# Reading a Binder Interface on an FHA Domain-Containing Protein

The target is an FHA domain-containing protein from the TACK group; the sequence shown may be one domain of it.

Target sequence: MVKVKCPYCNYEFDYDPHNPYCPNCGSVVPPPSQPQQQPQATPQQPTSQPRLAASRYVIYAVKQDGSRGKVAEVVEGGPEVVLGRYELYSYAWRDPDTISRVHVRFVVRNGKLYVRDDGSINGTYIDGQDIRGKGEVELPPGKEALLVNPKAPVIKLVAEPI

Starting binder sequence: GVSEKDIEKAAERYVEANGDDDSLLEPAANRITLNLLLQKKKPGKSPDKAYDKLSKKERKELFREFKKVFKRLKRKMRRLIRKERRRLRRKLQ

Every structure and binding outcome below is a computed prediction, and none has been measured.

## Trial 1: A28→D / L34→Y / F66→K

Q: The parent is always the best design so far, which here is the starting design. Two changes fall in the binder's helix 2 (A28→D, L34→Y) and one in helix 4 (F66→K). Does A28→D/L34→Y/F66→K sacrifice binding strength?

A: Yes, predicted strength is sacrificed, and by a wide margin. In the parent, A28 rests against the target's C9, L34 against Y86 and Y89, and F66 against Y89 and S90. The model finds no pose it trusts for the variant, so there are no new contacts to compare. A likely factor is that D28 and K66 put charge where small or greasy side chains sat, but the three changes can't be separated. The parent stays.

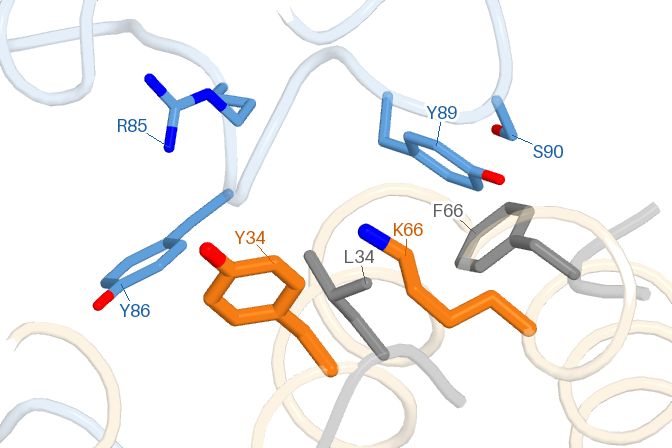
Close-up of L34→Y and F66→K beside the target's R85, Y86, Y89 and S90, with the old side chains in gray, the new ones in orange and the target's residues in blue. Dashes in these pictures mark polar contacts in a single prediction; the discussion ignores those that don't recur across predictions.

## Trial 2: A17→S / I32→N / Y51→N

Q: These changes sit in helices 1, 2 and 3 of the binder. I'm tempted to drop A17→S/I32→N/Y51→N from the panel. Would that mean missing a better binder?

A: No, drop it; predicted binding declines steeply. The parent's A17 touches the target's N10, I32 nestles against N24 and C25, and Y51 lies against R85 and D97 with a hydrogen bond to D97. Again the variant's pose can't be trusted, so its contacts are unknown. Losing I32's greasy surface and Y51's ring may both hurt, though the trial can't divide the blame. The parent is unchanged.

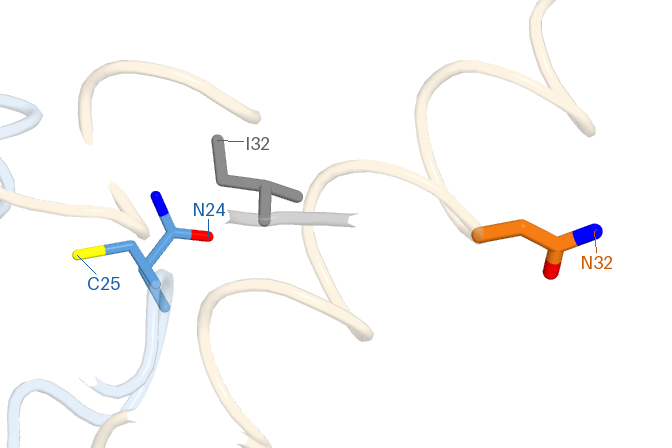
Close-up of I32→N near the target's N24 and C25, with the variant laid onto the earlier design's pose.

## Trial 3: A17→P / L62→I

Q: One change is in helix 1 and the other in helix 4. Does A17→P/L62→I strengthen the binding of the binder to the target?

A: No, binding is predicted to get plainly weaker. The contacts hardly show why: P17 still touches the target's N10, I62 still touches Y89, and the binder's Y51 even gains contact with Y89. One plausible cause lies inside the binder, since proline usually disturbs a helix, but L62→I came along too and may share the cost. The parent stays in place.

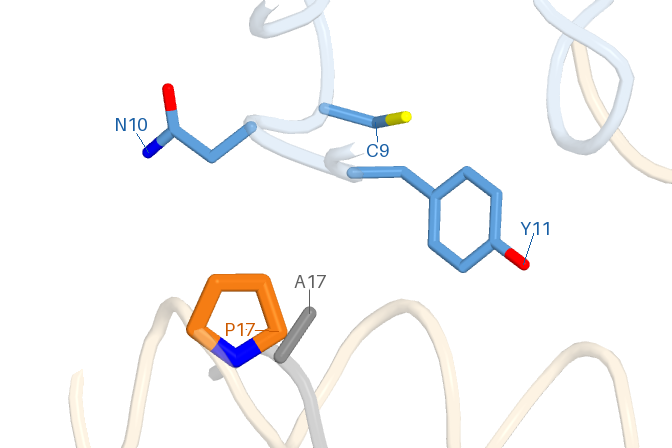
Close-up of A17→P near the target's C9, N10 and Y11.

## Trial 4: R31→F / F70→L

Q: R31 is in helix 2 and F70 near the far end of the interface in helix 4. Is R31→F/F70→L tolerated without loss of affinity?

A: Yes, tolerated, with predicted affinity about unchanged. The parent's R31 pairs its charge with the target's E87, hydrogen-bonds to S27 and lies over Y8, C25 and Y86. F31 gives up the charge pairing and the hydrogen bond but still covers all five residues. L70 only grazes S90, where F70 rested firmly. Perhaps F31's broad contact offsets the lost polar links, but the pair was tested only together. With no improvement, the parent is kept.

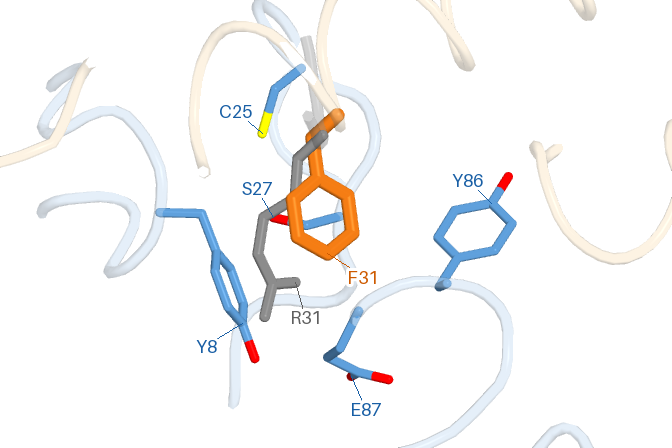
Close-up of R31→F among the target's Y8, C25, S27, Y86 and E87.

## Trial 5: P47→N

Q: P47 opens helix 3 of the binder. Does P47→N improve binding, or is it a liability?

A: Neither; it's predicted to be neutral. P47 lies against the target's G26 and Y86. N47 keeps G26 but loses Y86, while its side chain hydrogen-bonds to the backbone of C25 and its own backbone pairs with that of G26. The new polar links may roughly pay for the lost contact with Y86. Nearby, the binder's Y51 picks up contact with Y86. The parent carries on as before.

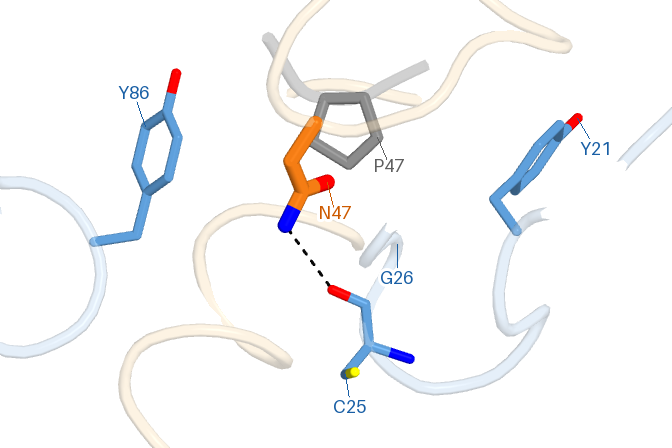
Close-up of P47→N near the target's Y21, C25, G26 and Y86.

## Trial 6: R13→A / D52→E

Q: R13 is in helix 1, and D52 is in helix 3 with no steady contact to the target. Classify the R13→A/D52→E variant as affinity-enhancing, affinity-reducing, or neutral toward the target.

A: Affinity-enhancing, by prediction. R13 touches the target's Y11 and hydrogen-bonds to N24; A13 keeps only Y11. E52 makes no steady contact either. Elsewhere, the binder's N30 gains contact with S90, while E26 loses a hydrogen bond to Y91. These contacts don't account for the gain, and nothing separates the two changes. The result does suggest that R13's hydrogen bond is dispensable. Both changes are carried forward in the new parent.

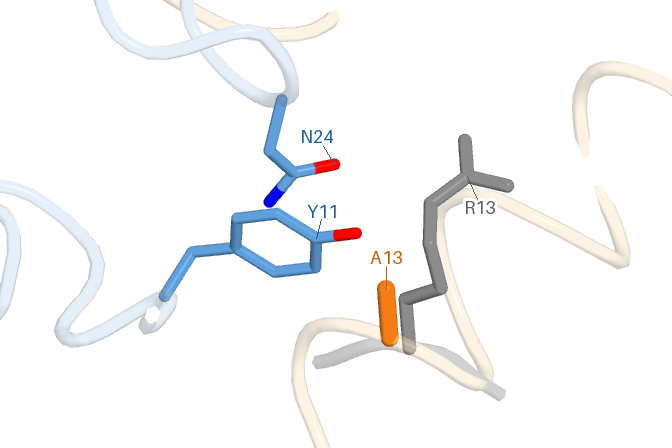
Close-up of R13→A near the target's Y11 and N24.

## Trial 7: F63→I / F66→Q / F70→V

Q: All three changes lie along helix 4. Does F63→I/F66→Q/F70→V sacrifice binding strength?

A: Yes, strength is sacrificed, with a large predicted loss. In the parent, F63 covers the target's Y89 and P96, F66 covers Y89 and S90, and F70 meets S90. I63 keeps only Y89, Q66 grazes its old partners, and V70 has no steady contact. The binder's N30 also loses hydrogen bonds to the backbone of Y86, E87 and S90. Stripping three aromatic rings from one face probably loosens the helix's hold, though no single change can be blamed. The parent stands.

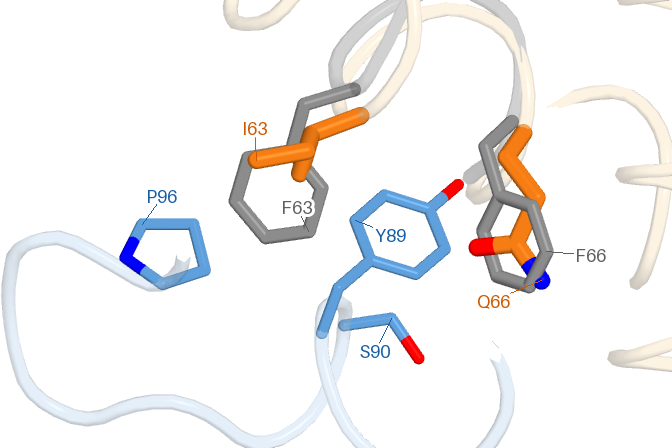
Close-up of F63→I and F66→Q near the target's Y89, S90 and P96, with the old binder laid onto the new pose.

## Trial 8: E26→R / F63→Y / F66→R

Q: E26 begins helix 2; the other two positions are in helix 4. I'm tempted to drop E26→R/F63→Y/F66→R from the panel. Would that mean missing a better binder?

A: No, drop it; binding is predicted to decline sharply. The parent's E26 forms a salt bridge with the target's K63 and touches Y91. R26 instead brings positive charge close to K63, so repulsion is a reasonable suspect. Y63 still meets Y89 and P96, and R66 still meets Y89 and S90, so contact alone hides the problem there. N30 also loses its links to S90. The changes remain entangled, and the parent is kept.

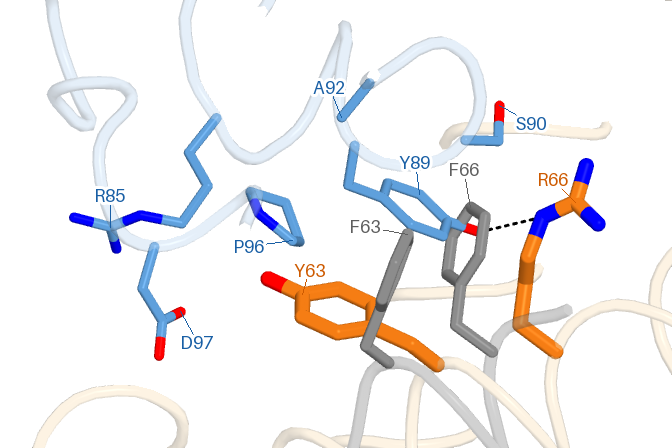
Close-up of F63→Y and F66→R near the target's R85, Y89, S90, A92, P96 and D97.

## Trial 9: S46→H / Y51→F / F66→Q

Q: S46 sits in the loop before helix 3, Y51 in helix 3 and F66 in helix 4. Does S46→H/Y51→F/F66→Q strengthen the binding of the binder to the target?

A: No, binding is predicted to get weaker. H46 adds contact and a hydrogen bond with the target's N19 while keeping Y21, and Q66 keeps Y89 and S90 with a new hydrogen bond to S90. F51 touches R85, Y89 and D97, but without a hydroxyl it can't keep Y51's hydrogen bond to D97. That loss may matter, as may the salt bridge that E26 loses with K63. The trial can't rank them, and the parent remains.

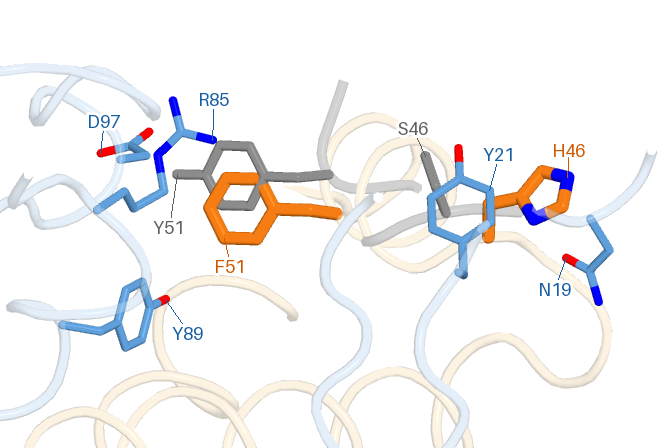
Close-up of Y51→F and S46→H near the target's N19, Y21, R85, Y89 and D97.

## Trial 10: D48→W / Y51→K

Q: Both positions are in helix 3. Is D48→W/Y51→K tolerated without loss of affinity?

A: No, affinity is predicted to be lost. D48 pairs its charge with the target's R101. W48 trades that for broad contact with Y21, C25, G26 and Y86, plus hydrogen bonds to G26 and R101. K51, however, has no steady contact, where Y51 touched R85 and hydrogen-bonded to D97. Lysine is positive like R85, which may help explain why it doesn't settle there. W48's own effect stays hidden behind this loss. The parent is retained.

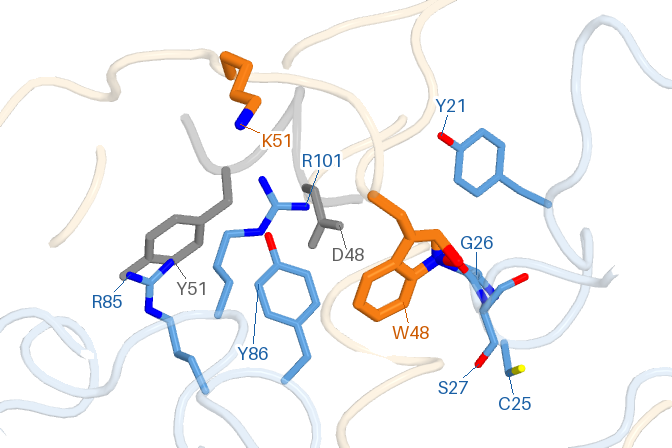
Close-up of D48→W and Y51→K near the target's Y21, C25, G26, S27, R85, Y86 and R101.

## Trial 11: L62→Y

Q: L62 is in helix 4. Does L62→Y improve binding, or is it a liability?

A: It's a liability, with a large predicted loss. Y62 still touches the target's Y89, just as L62 does, so the direct contact doesn't reveal the cost. Tyrosine is bulkier and more polar than leucine, and may fit poorly in this spot. Around it, the binder's E26 swaps its salt bridge with K63 for a hydrogen bond to Y91, and N30 loses contact with S90. This change was made alone, so the penalty belongs to it. The parent stays.

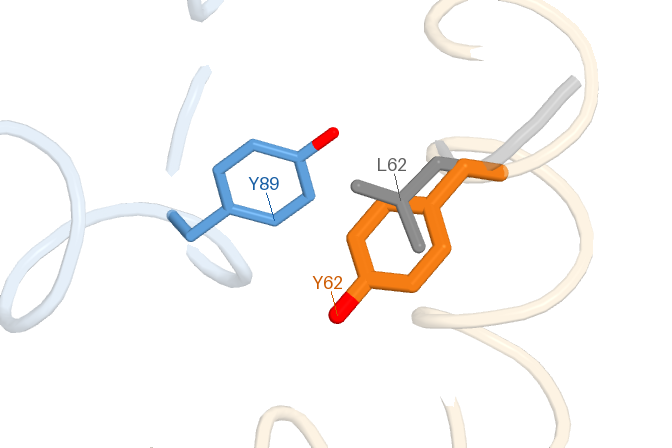
Close-up of L62→Y near the target's Y89.

## Trial 12: N35→L

Q: N35 is in helix 2. Classify the N35→L variant as affinity-enhancing, affinity-reducing, or neutral toward the target.

A: Affinity-reducing, by prediction, and plainly so. The side chain of N35 hydrogen-bonds to the backbone of the target's N24 and touches C25 and G26. L35 keeps those touches but, having no polar group in its side chain, can't make the hydrogen bond. That is the likeliest cost, though the binder's Y51 also loses its hydrogen bond to D97. The parent keeps N35.

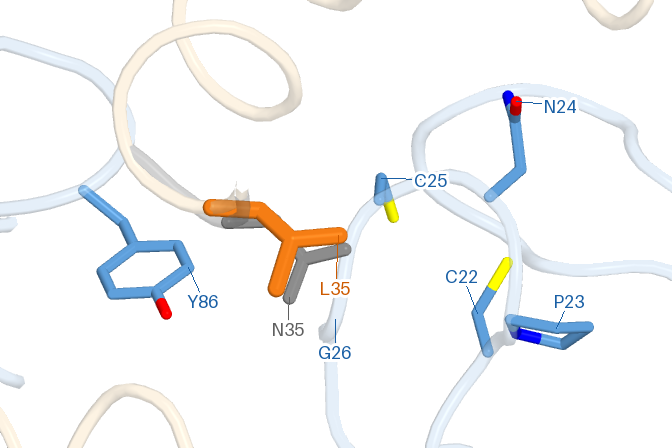
Close-up of N35→L near the target's C22, P23, N24, C25, G26 and Y86.

## Trial 13: R31→E / Q39→E / Y51→E

Q: Two changes are in helix 2 and one in helix 3, and all three bring in glutamate. Does R31→E/Q39→E/Y51→E sacrifice binding strength?

A: Yes, a great deal of strength is predicted to be sacrificed. R31 reaches the target's Y8, C25, Y86 and E87; E31 keeps only Y86 and sits close to E87, negative beside negative. E51 gains a salt bridge with R85 but lies near the acidic D97. Q39 only grazed P23, and E39 has no steady contact. The binder shifts on the target, and N18 loses its hydrogen bonds to C9 and N10. Repulsion from E87 and D97 is a fair inference, shared among the changes. The parent holds.

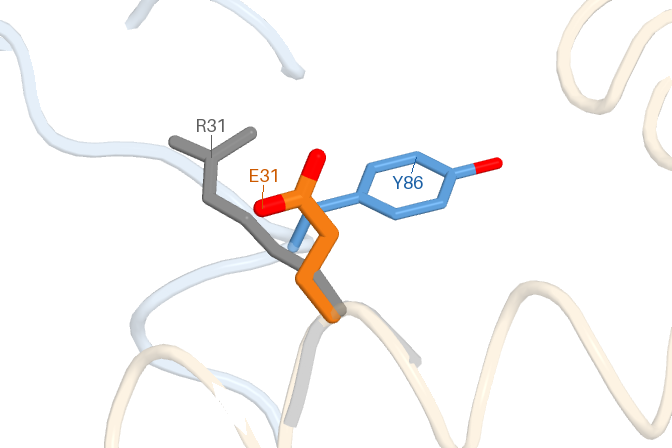
Close-up of R31→E near the target's Y86, with the old binder laid onto the new pose.

## Trial 14: F63→V

Q: F63 is in helix 4. I'm tempted to drop F63→V from the panel. Would that mean missing a better binder?

A: Yes, keep it; it's predicted to bind better. F63 covers the target's Y89 and P96, and its backbone hydrogen-bonds to Y89. V63 holds on to P96 alone. The binder shifts, and elsewhere L24 reaches K70 and A72 while E26 hydrogen-bonds to Y91. Those gains may compensate, but the contacts don't settle it. Since the change stands alone, the benefit is its own, and V63 passes into the new parent.

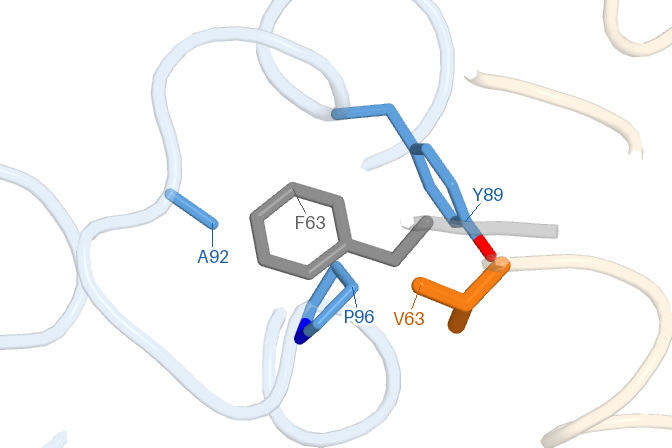
Close-up of F63→V near the target's Y89, A92 and P96.

## Trial 15: A17→K / F66→L

Q: A17 is in helix 1 and F66 in helix 4. Does A17→K/F66→L strengthen the binding of the binder to the target?

A: No, binding is predicted to get much weaker. K17 actually gains contact with the target's P7, C9 and N10, where A17 only grazed Y11, and L66 still meets Y89 and S90. But the binder shifts: L24 loses A72, E26 loses contact with Y91, and N30 loses a hydrogen bond to the backbone of Y89. These losses may outweigh the local gains, and either change could be behind them. The parent is kept.

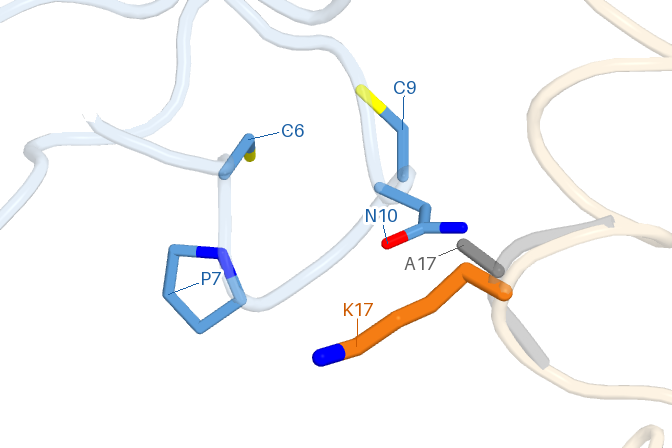
Close-up of A17→K near the target's C6, P7, C9 and N10, with the old binder laid onto the new pose.

## Trial 16: E16→K / D48→Y / M77→I

Q: E16 is in helix 1, D48 in helix 3 and M77 in helix 4; only D48 steadily touches the target. Is E16→K/D48→Y/M77→I tolerated without loss of affinity?

A: Yes, and affinity is even predicted to improve. D48 pairs its charge with the target's R101. Y48 gives that up but lies against both R101 and Y86, and its aromatic ring may suit that pair. The binder's R59 also gains a salt bridge with D97, while P47 loses contact with Y86. K16 and I77 touch nothing steadily, yet their share can't be ruled out. All three changes enter the new parent.

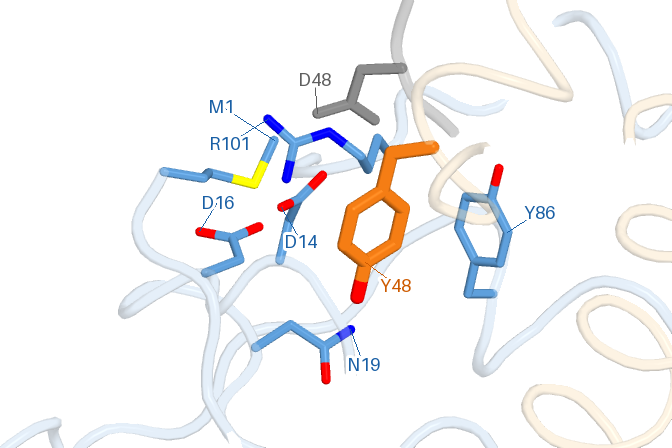
Close-up of D48→Y near the target's M1, D14, D16, N19, Y86 and R101.

## Trial 17: Y51→Q

Q: Y51 is in helix 3. Does Y51→Q improve binding, or is it a liability?

A: It's a liability, with a plain predicted loss. Q51 keeps the hydrogen bond to the target's D97 and adds one to R85, so polar links aren't what is missing. What goes is the aromatic ring, which is probably part of the cost. The binder's L62 also loses contact with Y89, and N30 loses a hydrogen bond to that residue's backbone. The parent keeps Y51.

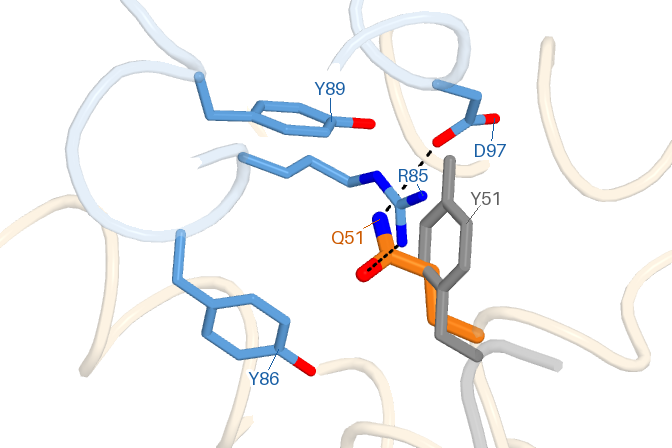
Close-up of Y51→Q near the target's R85, Y86, Y89 and D97.

## Trial 18: E26→L

Q: E26 is in helix 2. Classify the E26→L variant as affinity-enhancing, affinity-reducing, or neutral toward the target.

A: Affinity-reducing, by prediction, and strongly so. E26 hydrogen-bonds to the target's Y91 and rests against it. L26 can't make that bond and only grazes Y91 and G69. The binder's A17 and N18 gain links to N10, and R31 gains contact with C25, but these don't make up the difference. Losing the polar partner for Y91 is the likely cause. The parent is unchanged.

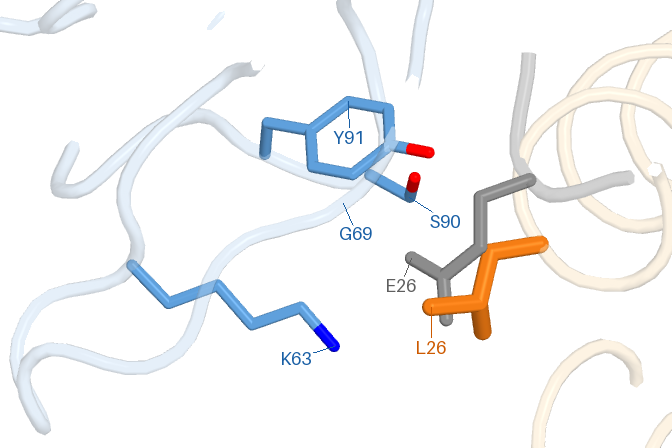
Close-up of E26→L near the target's K63, G69, S90 and Y91.

## The best design

The overall best is the variant from trial 16, carrying R13→A, E16→K, D48→Y, D52→E, F63→V and M77→I. It is predicted to bind far more strongly than the starting design.

Final binder sequence: GVSEKDIEKAAEAYVKANGDDDSLLEPAANRITLNLLLQKKKPGKSPYKAYEKLSKKERKELVREFKKVFKRLKRKIRRLIRKERRRLRRKLQ

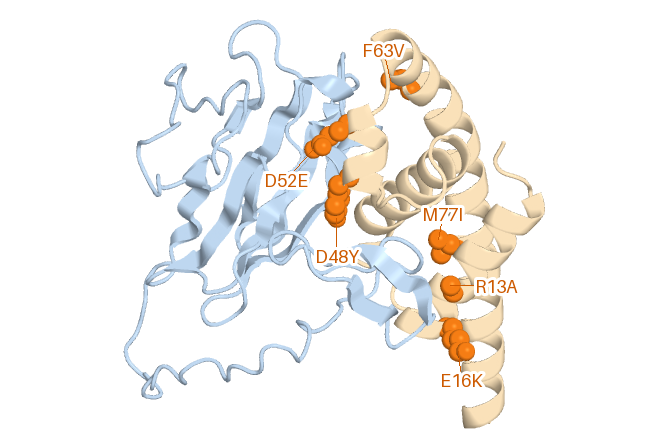
The whole final complex, with the target in pale blue, the binder in pale orange and the side chains that differ from the start as orange spheres.

## What this target wants from a binder

The predictions favor a binder that covers the target's stretch from R85 to Y91 and reaches P96, D97 and R101 beside it.

In helix 2, position 26 favors an acid: leucine alone costs a lot, and arginine fails in company. N35 needs its polar side chain, while I32 and L34 supply greasy contact. N30, never changed, hydrogen-bonds to the target's backbone. Position 31 seems to accept arginine or phenylalanine, but glutamate beside E87 looks risky.

In helix 3, Y51 looks best left alone. Glutamine alone weakens binding, and all four other replacements sit in losing combinations. Position 48 appears to welcome tyrosine, though that evidence comes from a set of three.

In helix 4, L62 should stay leucine, since tyrosine is costly. F66 lost in every combination that replaced it, so an aromatic there is the safer choice. Position 63 prefers valine to phenylalanine.

Avoid positive charge near K63 and negative charge near E87 or D97. Above all, don't judge by contact alone: Y62 and Q51 kept their main partners and still lost predicted strength.